Designing a minibinder against an HNH nuclease domain

An arginine stands out at this site, with two of the binder's helices leaning against it. It belongs to our target, an HNH nuclease domain-containing protein from Bacillales, and it has many basic neighbours.

Here is the target: MITVLNTDGRELTPCTLDRAWREVNRSRAVWINEQTIQLLYNPFLFRKYRKVALKRDRYTCLWCGQPATTVDHLIPSSKGGSDLPRNLIASCGECNSRRGNRPAWEYFREKMGFIPRPLKLGFHILIALGCSKIKPRSH

And here is the starting binder, 84 residues long: MTEKEKKEEKIKLMFRAIRHVLAVILKEMFIVEKEPTEEEIENFNFESDEDSDEDLNPPEYKIILELLDKLIDKLTAKVLKIVL

This is the structural model for those sequences.
């Protein structure tokens, strides 16, 4: 069993090795030693709000239009992004992995070859809302 | 895929992205984001993959999302007629 640390340093219930690698491979956790992972997101909020975001977005990937079974952080967790629905969008696993920690507008431009001005403004608004209301990590 | 089909797909994807961004912005008018209770924290099991069954999207927001979807569909169709 692998020790799991929350963003505030709290030890959560342990997980399997397979689950630990799943979190690390999705850039949502890092290894701090051979038996311990550090989460980069708040799993209490993510578990609560992931489905809210998926239902809002009609289970459809923002990037490619394929079915979505996961969500992506608009402002990445590694950069202090919130786990609340205002910072979550529906995404397929492939787009989530390919985008990584890049800004949403940059990944959109890469996929489309351009970014329409209304959409660029929309991403800027979302970033400003996320930054001004990013839930602080635990002390 | 033909060049026309590629252009059509890109236009549809553009409007889907706009739809999703607007849905997030509109959610801020119905802010119902709560911290987990101490009971929820105490009962948390990280290994579990189960999402909450609670539907936290208010009925008013769901109605707005339906109207947004209809608007986006109409705008997409209109733009496709103009460009294609």
């Amino acid at each position: 069993m692998i020790t799991v640390l929350n963003t505030d340093g709290r030890e959560l219930t342990p997980c399997t090795l397979d689950r630990a690698w799943r979190e690390v491979n999705r850039s949502r956790a890092v290894w701090i030693n051979e038996q311990t992972i550090q989460l980069l997101y708040n799993p209490f909020l993510f578990r609560k709000y992931r489905k809210v975001a998926l239902k809002r977005d009609r289970y459809t990937c923002l990037w490619c239009g394929q079915p979505a079974t996961t969500v992506d952080h608009l402002i990445p967790s590694s950069k202090g992004g919130s786990d609340l629905p205002r910072n979550l969008i529906a995404s397929c696993g492939e787009c989530n992995s390919r985008r990584g920690n890049r800004p949403a507008w940059e990944y959109f431009r890469e996929k489309m070859g351009f970014i329409p001005r209304p959409l660029k403004l929309g991403f800027h608004i979302l970033i400003a809302l996320g930054c001004s209301k990013i839930k602080p990590r635990s002390h | 895929m033909t060049e026309k089909e590629k252009k059509e797909e890109k236009i549809k994807l553009m409007f889907r992205a706009i739809r999703h961004v607007l849905a997030v912005i509109l959610k801020e008018m119905f802010i119902v984001e709560k911290e987990p209770t101490e009971e929820e924290i105490e009962n948390f099991n990280f290994e579990s993959d189960e999402d909450s069954d609670e539907d936290l999207n208010p009925p008013e927001y769901k109605i707005i999302l339906e109207l947004l979807d209809k608007l986006i569909d109409k705008l997409t169709a209109k733009v496709l007629k103009i460009v294609l």

Every structure and every shift in binding that follows comes from calculation, and none has been checked by experiment.

That arginine is the target's R56. The binder's first helix runs past it and across a hydrophobic patch, while a long acidic loop reaches toward the target's R19 and R47. Each round mutates the incumbent, meaning the best design so far. Mutations always refer to the binder.

We begin with I18→L and E50→D, and computed binding stays about level. The leucine makes less contact with the target's L119 than isoleucine does, and position 50 gives up a backbone hydrogen bond to the target's R47. Neither contact seems decisive, and the starting design remains the incumbent.

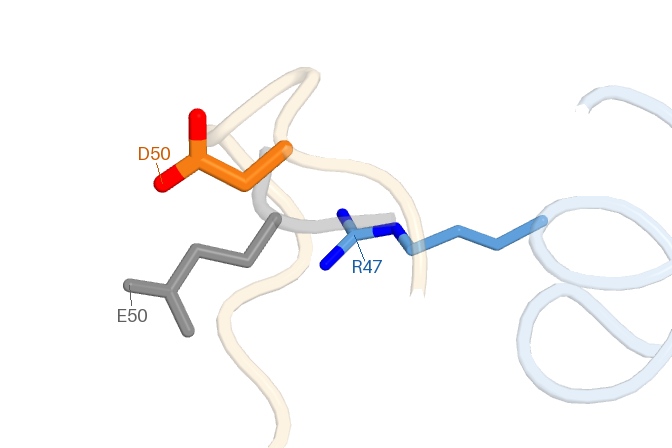
E50→D beside the target's R47, with the old side chain in gray, the new one in orange and target residues in blue, as in every close-up. Only one of the repeated predictions is pictured each time, with dashes for its possible hydrogen bonds; the description keeps to bonds found in a majority of the models.

Round two combines L13→K, F44→Y, F46→Y and L65→Y, and the variant is less likely to bind, by the model. The binder's Y46 keeps its pocket and adds hydrogen bonds to the target's R19 and E23. But K13 loses the target's C64, and the binder's Y44 loses the target's R47. Lost packing may outweigh the new bonds, though we cannot single out a mutation.

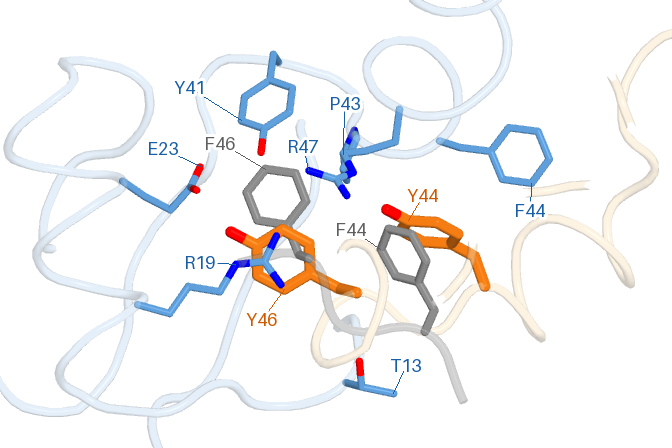
F46→Y and F44→Y, with the target's R19, E23, P43, F44 and R47.

Next come R16→Q, R19→Q, V24→I and D69→L. Computed binding drops sharply, and the model cannot place the binder with any confidence. In the incumbent, the binder's R19 pairs with the target's D57, and its D69 with the target's R58. Removing both salt bridges is a plausible cause, but there are no new contacts to inspect.

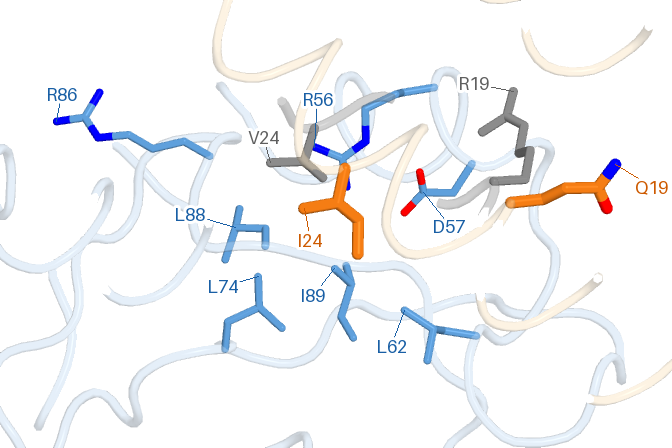
V24→I and R19→Q laid onto the incumbent's pose, near the target's R56, D57 and R86.

With H20→P and F46→M, the design scores far below the incumbent. The binder's histidine hydrogen-bonds to the backbone of the target's D57 and T60; proline cannot do that, and it tends to distort a helix. The methionine, meanwhile, reaches less of the pocket, missing the target's V4, L12 and P43.

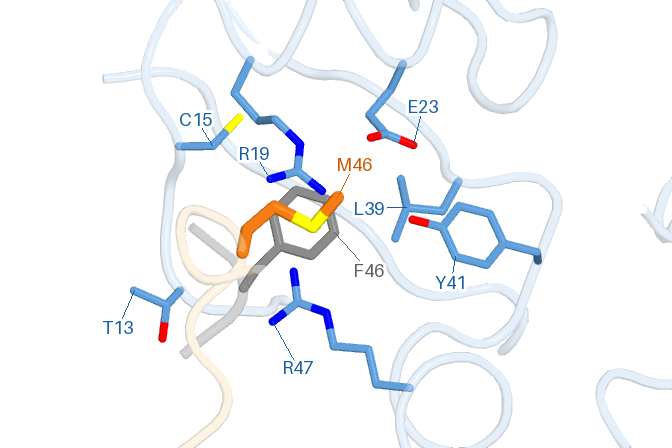
F46→M among the target's C15, R19, E23 and L39.

Round five brings I41→K and E47→D, and computed binding goes up. The binder's K41 touches the target's R10 and F44, just as isoleucine does. The shorter acid at 47 trades hydrogen bonds with the target's T16 for a salt bridge with the target's R19, which the binder's D49 releases. That pairing may help, although the two mutations are not separated. Both carry forward in a new incumbent.

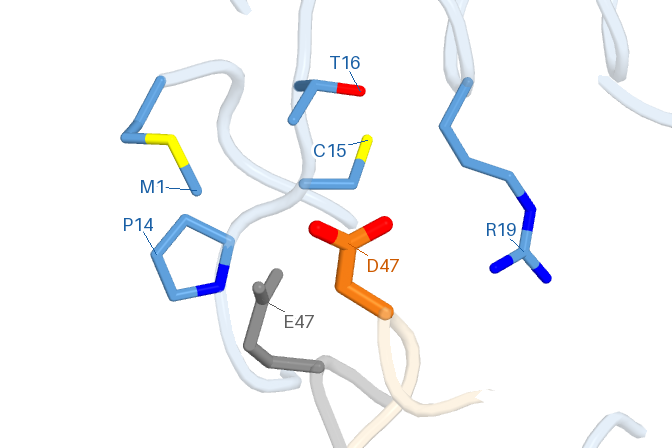
E47→D beside the target's C15, T16 and R19.

Now we try I25→Y, E38→Y, Y61→E and D69→Q, and the calculation has no real preference. The binder's Y38 swaps a salt bridge with the target's R10 for contact with the target's N42. Positions 25 and 61 lose most of their packing, and Q69 rests against the target's R58 without a charge to offer it. These contacts may be dispensable, or gains may offset losses. The incumbent stays.

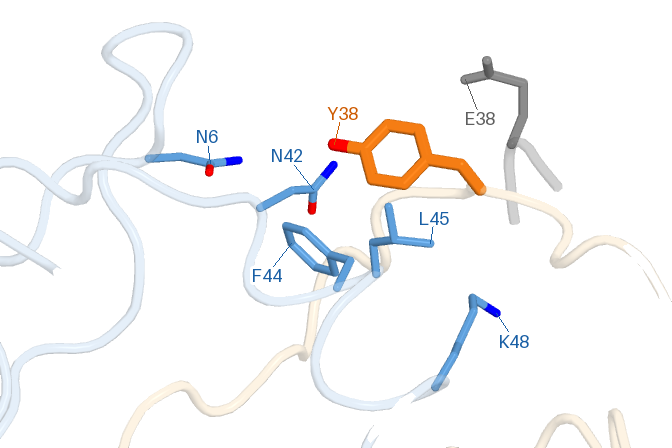
E38→Y near the target's N42, F44 and L45, with the old binder laid onto the new pose.

L13→A together with L65→F is disfavored by the calculation. Alanine still touches the target's M112, though with much less hydrophobic surface to offer, and the phenylalanine only grazes the target's R56, where leucine fits against it. The salt bridge from the binder's R19 to the target's D57 also disappears. Either mutation could be responsible.

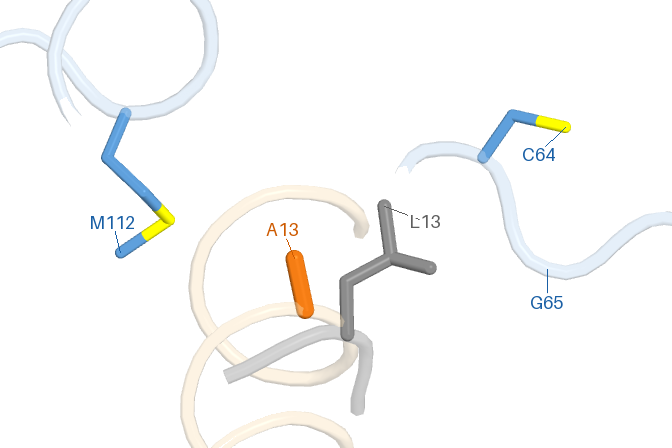
L13→A with the target's C64, G65 and M112.

In round eight, A17→G and D47→Q bring computed binding down. Glycine removes the methyl group that sits against the target's L62, F108 and L119. Glutamine hydrogen-bonds to the backbone of the target's T16 but, being neutral, cannot keep the salt bridge with the target's R19. Two things are given up at once, so we cannot assign the cost.

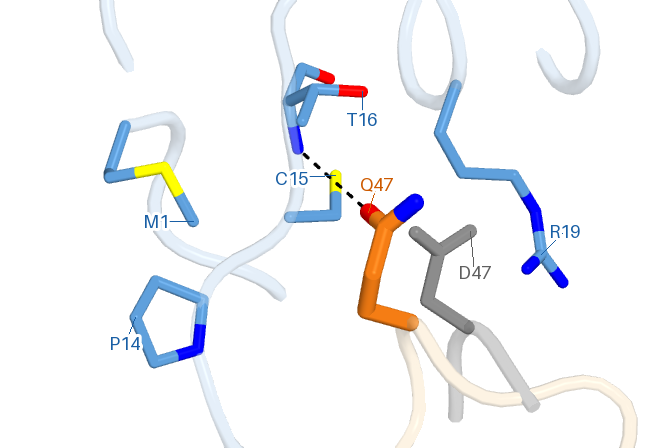
D47→Q beside the target's C15, T16 and R19.

Take L13→V, R16→I, A17→L and E42→D: this variant is much less likely to bind, by the model. The binder's I16 cannot make the arginine's hydrogen bonds to the backbone of the target's C61 and L62. The larger L17 reaches the target's F123 but may crowd the helix. Whatever the cause, a new salt bridge from the binder's D42 to the target's R10 does not compensate.

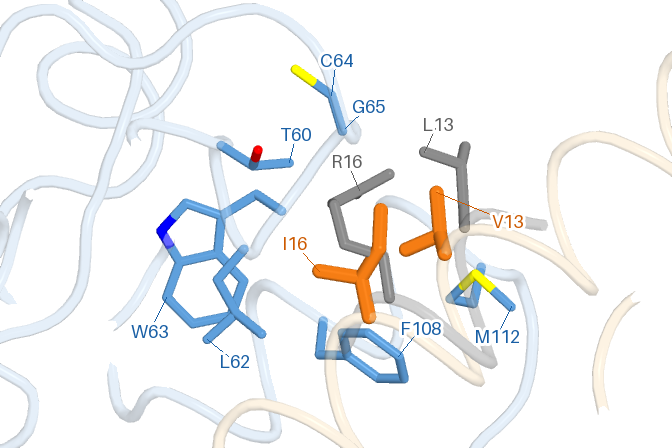
L13→V and R16→I, with the target's L62, C64, G65 and M112.

Round ten pairs E28→D with D55→P, and it scores below the incumbent. The shorter acid still reaches the target's R86. Proline, however, ends the salt bridge with the target's K55, and the nearby binder residue N57 lets go of the target's V52. A stiffer, less acidic loop may suit this basic surface poorly.

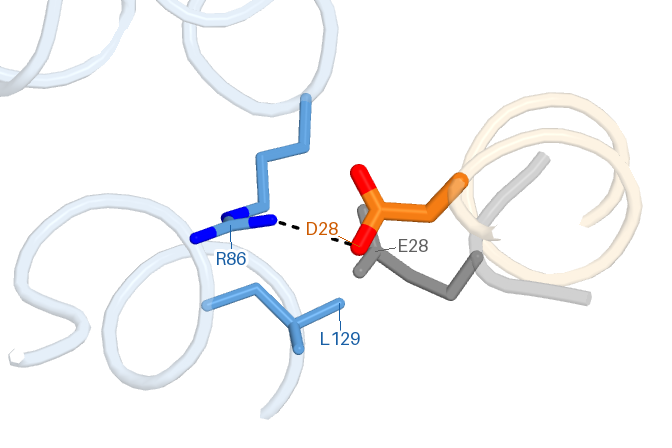
E28→D with the target's R86 and L129.

Computed binding also goes down with K10→F and P36→V. The phenylalanine gains the target's F114 but loses the lysine's hydrogen bond to the backbone of the target's M112. Valine keeps the proline's partners, the target's F44 and L45, and adds K48. These contacts alone do not explain the decline; perhaps the proline helps shape its loop.

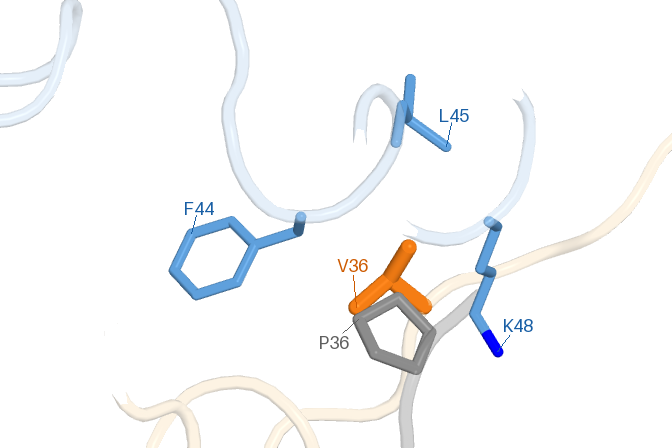
P36→V against the target's F44, L45 and K48.

Round twelve makes N45→D, S52→D, E54→D and N57→V, and the calculation disfavors the set. Positions 45 and 54 keep their contacts. The binder's D52 slips off the target's R47, and V57 cannot make the asparagine's hydrogen bond to the backbone of the target's V52. The added acids form no new salt bridges, which suggests that charge needs the right placement.

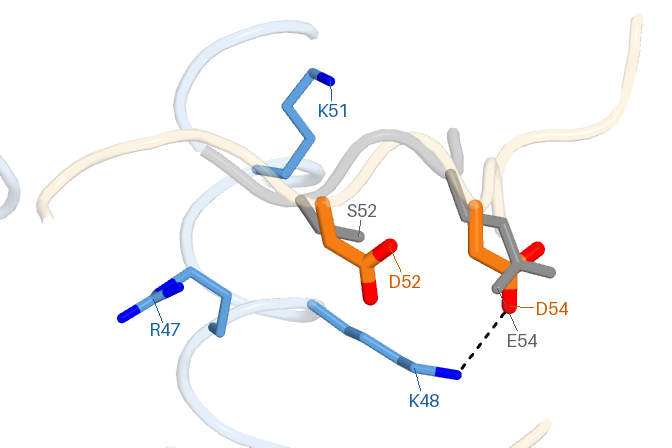
S52→D and E54→D near the target's R47, K48 and K51.

We return to E28→D and E50→D, now together, and the design is less likely to bind, by the model. The binder's D28 keeps its salt bridge with the target's R86 but no longer packs against it, while D50 loses its backbone bond to the target's R47. Since E50→D looks harmless in round one, suspicion falls on position 28, although that round uses a different incumbent.

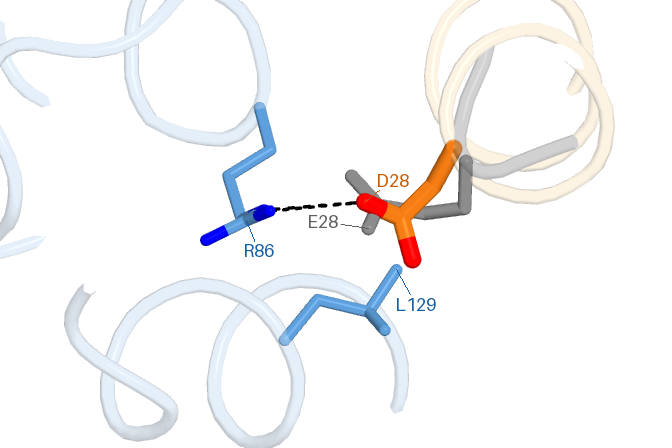
E28→D, shown with the target's R86 and L129.

Round fourteen tries A17→S, E38→F, F46→M and E54→K, with computed binding essentially unchanged. The binder's F38 settles against the target's F44 and L45, possibly offsetting thinner packing at 17 and 46 and the lost salt bridge from 54 to the target's K48. We keep the incumbent. Since methionine at 46 is tolerated here, the proline becomes the likelier culprit in round four.

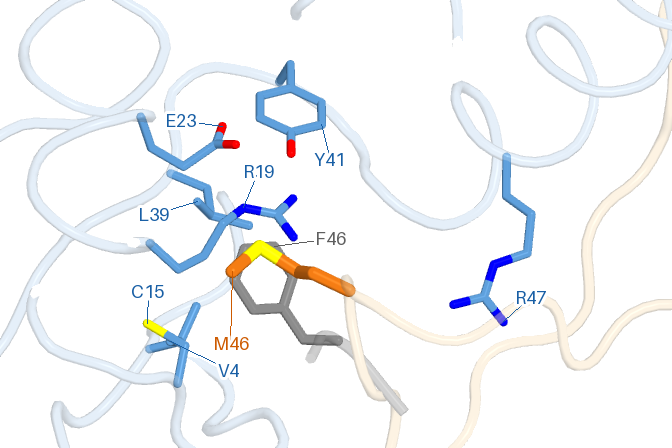
F46→M with the target's V4, C15, R19 and L39.

Then come A23→E, E28→R, E54→R and D55→N, and computed binding falls steeply. The binder's salt bridges to the target's R86, K48 and K55 all vanish, and its R54 now puts positive charge beside K48. The binder's E23 touches the target's R56 without forming a salt bridge. Stripping several acids from a basic surface is the probable explanation.

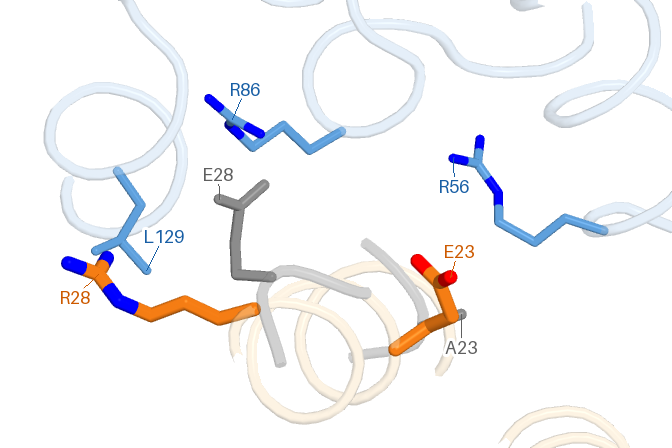
E28→R and A23→E, with the target's R56, R86 and L129.

Round sixteen combines A17→G, K27→L, I31→F and N57→D, and it scores above the incumbent. The binder's L27 lies against the target's R56, where lysine would bring like charge. Its F31 spreads over the target's Y49, L84 and P85, a patch the isoleucine misses, and its D57 pairs with the target's K55. Glycine again gives up packing, so it may simply be carried by the others. All four enter the new incumbent.

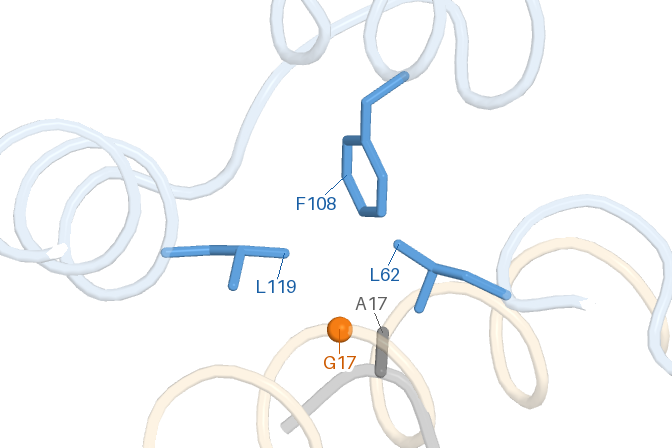
A17→G facing the target's L62, F108 and L119.

With L13→K and D47→E, computed binding goes down. The lysine hydrogen-bonds to the backbone of the target's K111, but loses the target's W63 and puts a charge in a largely hydrophobic patch. Glutamate recovers its hydrogen bonds to the target's T16. Both substitutions echo earlier comparisons that favor designs with L13 and D47, though neither is tested alone.

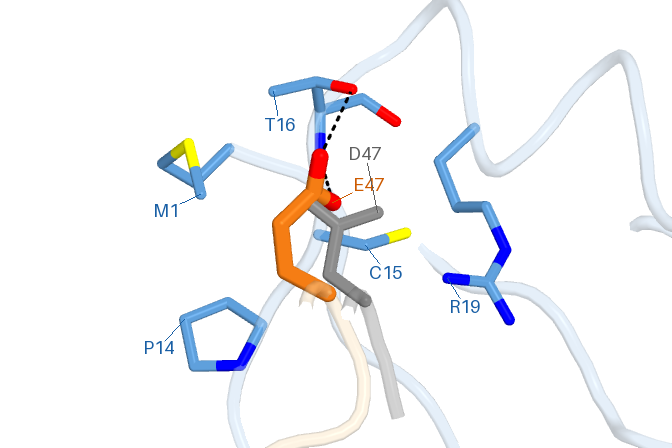
D47→E next to the target's C15, T16 and R19.

The best design overall is therefore the one from round sixteen, carrying A17→G, K27→L, I31→F, I41→K, E47→D and N57→D. It scores far above the start, with a confidently predicted interface.

Its sequence is: MTEKEKKEEKIKLMFRGIRHVLAVILLEMFFVEKEPTEEEKENFNFDSDEDSDEDLDPPEYKIILELLDKLIDKLTAKVLKIVL

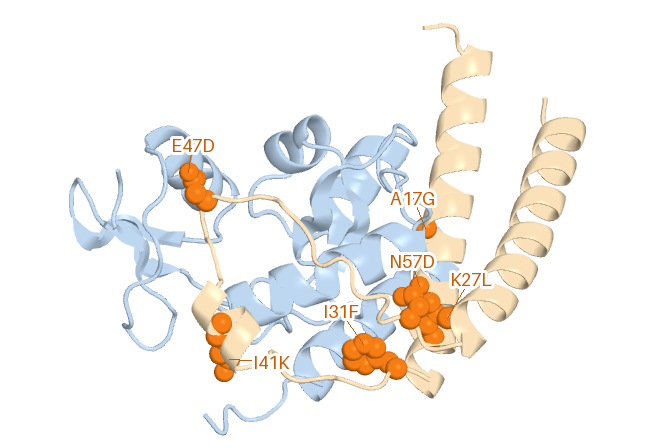
The final complex, with the target in pale blue, the binder in pale orange and side chains that differ from the start as orange spheres.

So what does this target want? Mutations always come in groups here, so these are the leanings of the predictions. Along the first helix they favor leucine at binder position 13, against the target's W63, F108 and M112, and a small residue at 17. They favor keeping the binder's R16, R19 and H20, which hydrogen-bond to the target between R56 and W63. The best design also covers the target's R56 with the binder's V24, L27 and L65, and fills hydrophobic patches with the binder's F31, P36 and F46, though methionine can pass at 46.

Against the target's basic residues, the predictions favor well-placed acids: glutamate at binder position 28 for the target's R86, and aspartates at 55 and 57 for the target's K55. The binder's D47 and D49 lie by the target's R19, with D49 holding the salt bridge in the final design. They disfavor variants that put proline in the first helix, replace the binder's L13 or R16, shorten its E28, or trade several of its acids for basic or neutral side chains.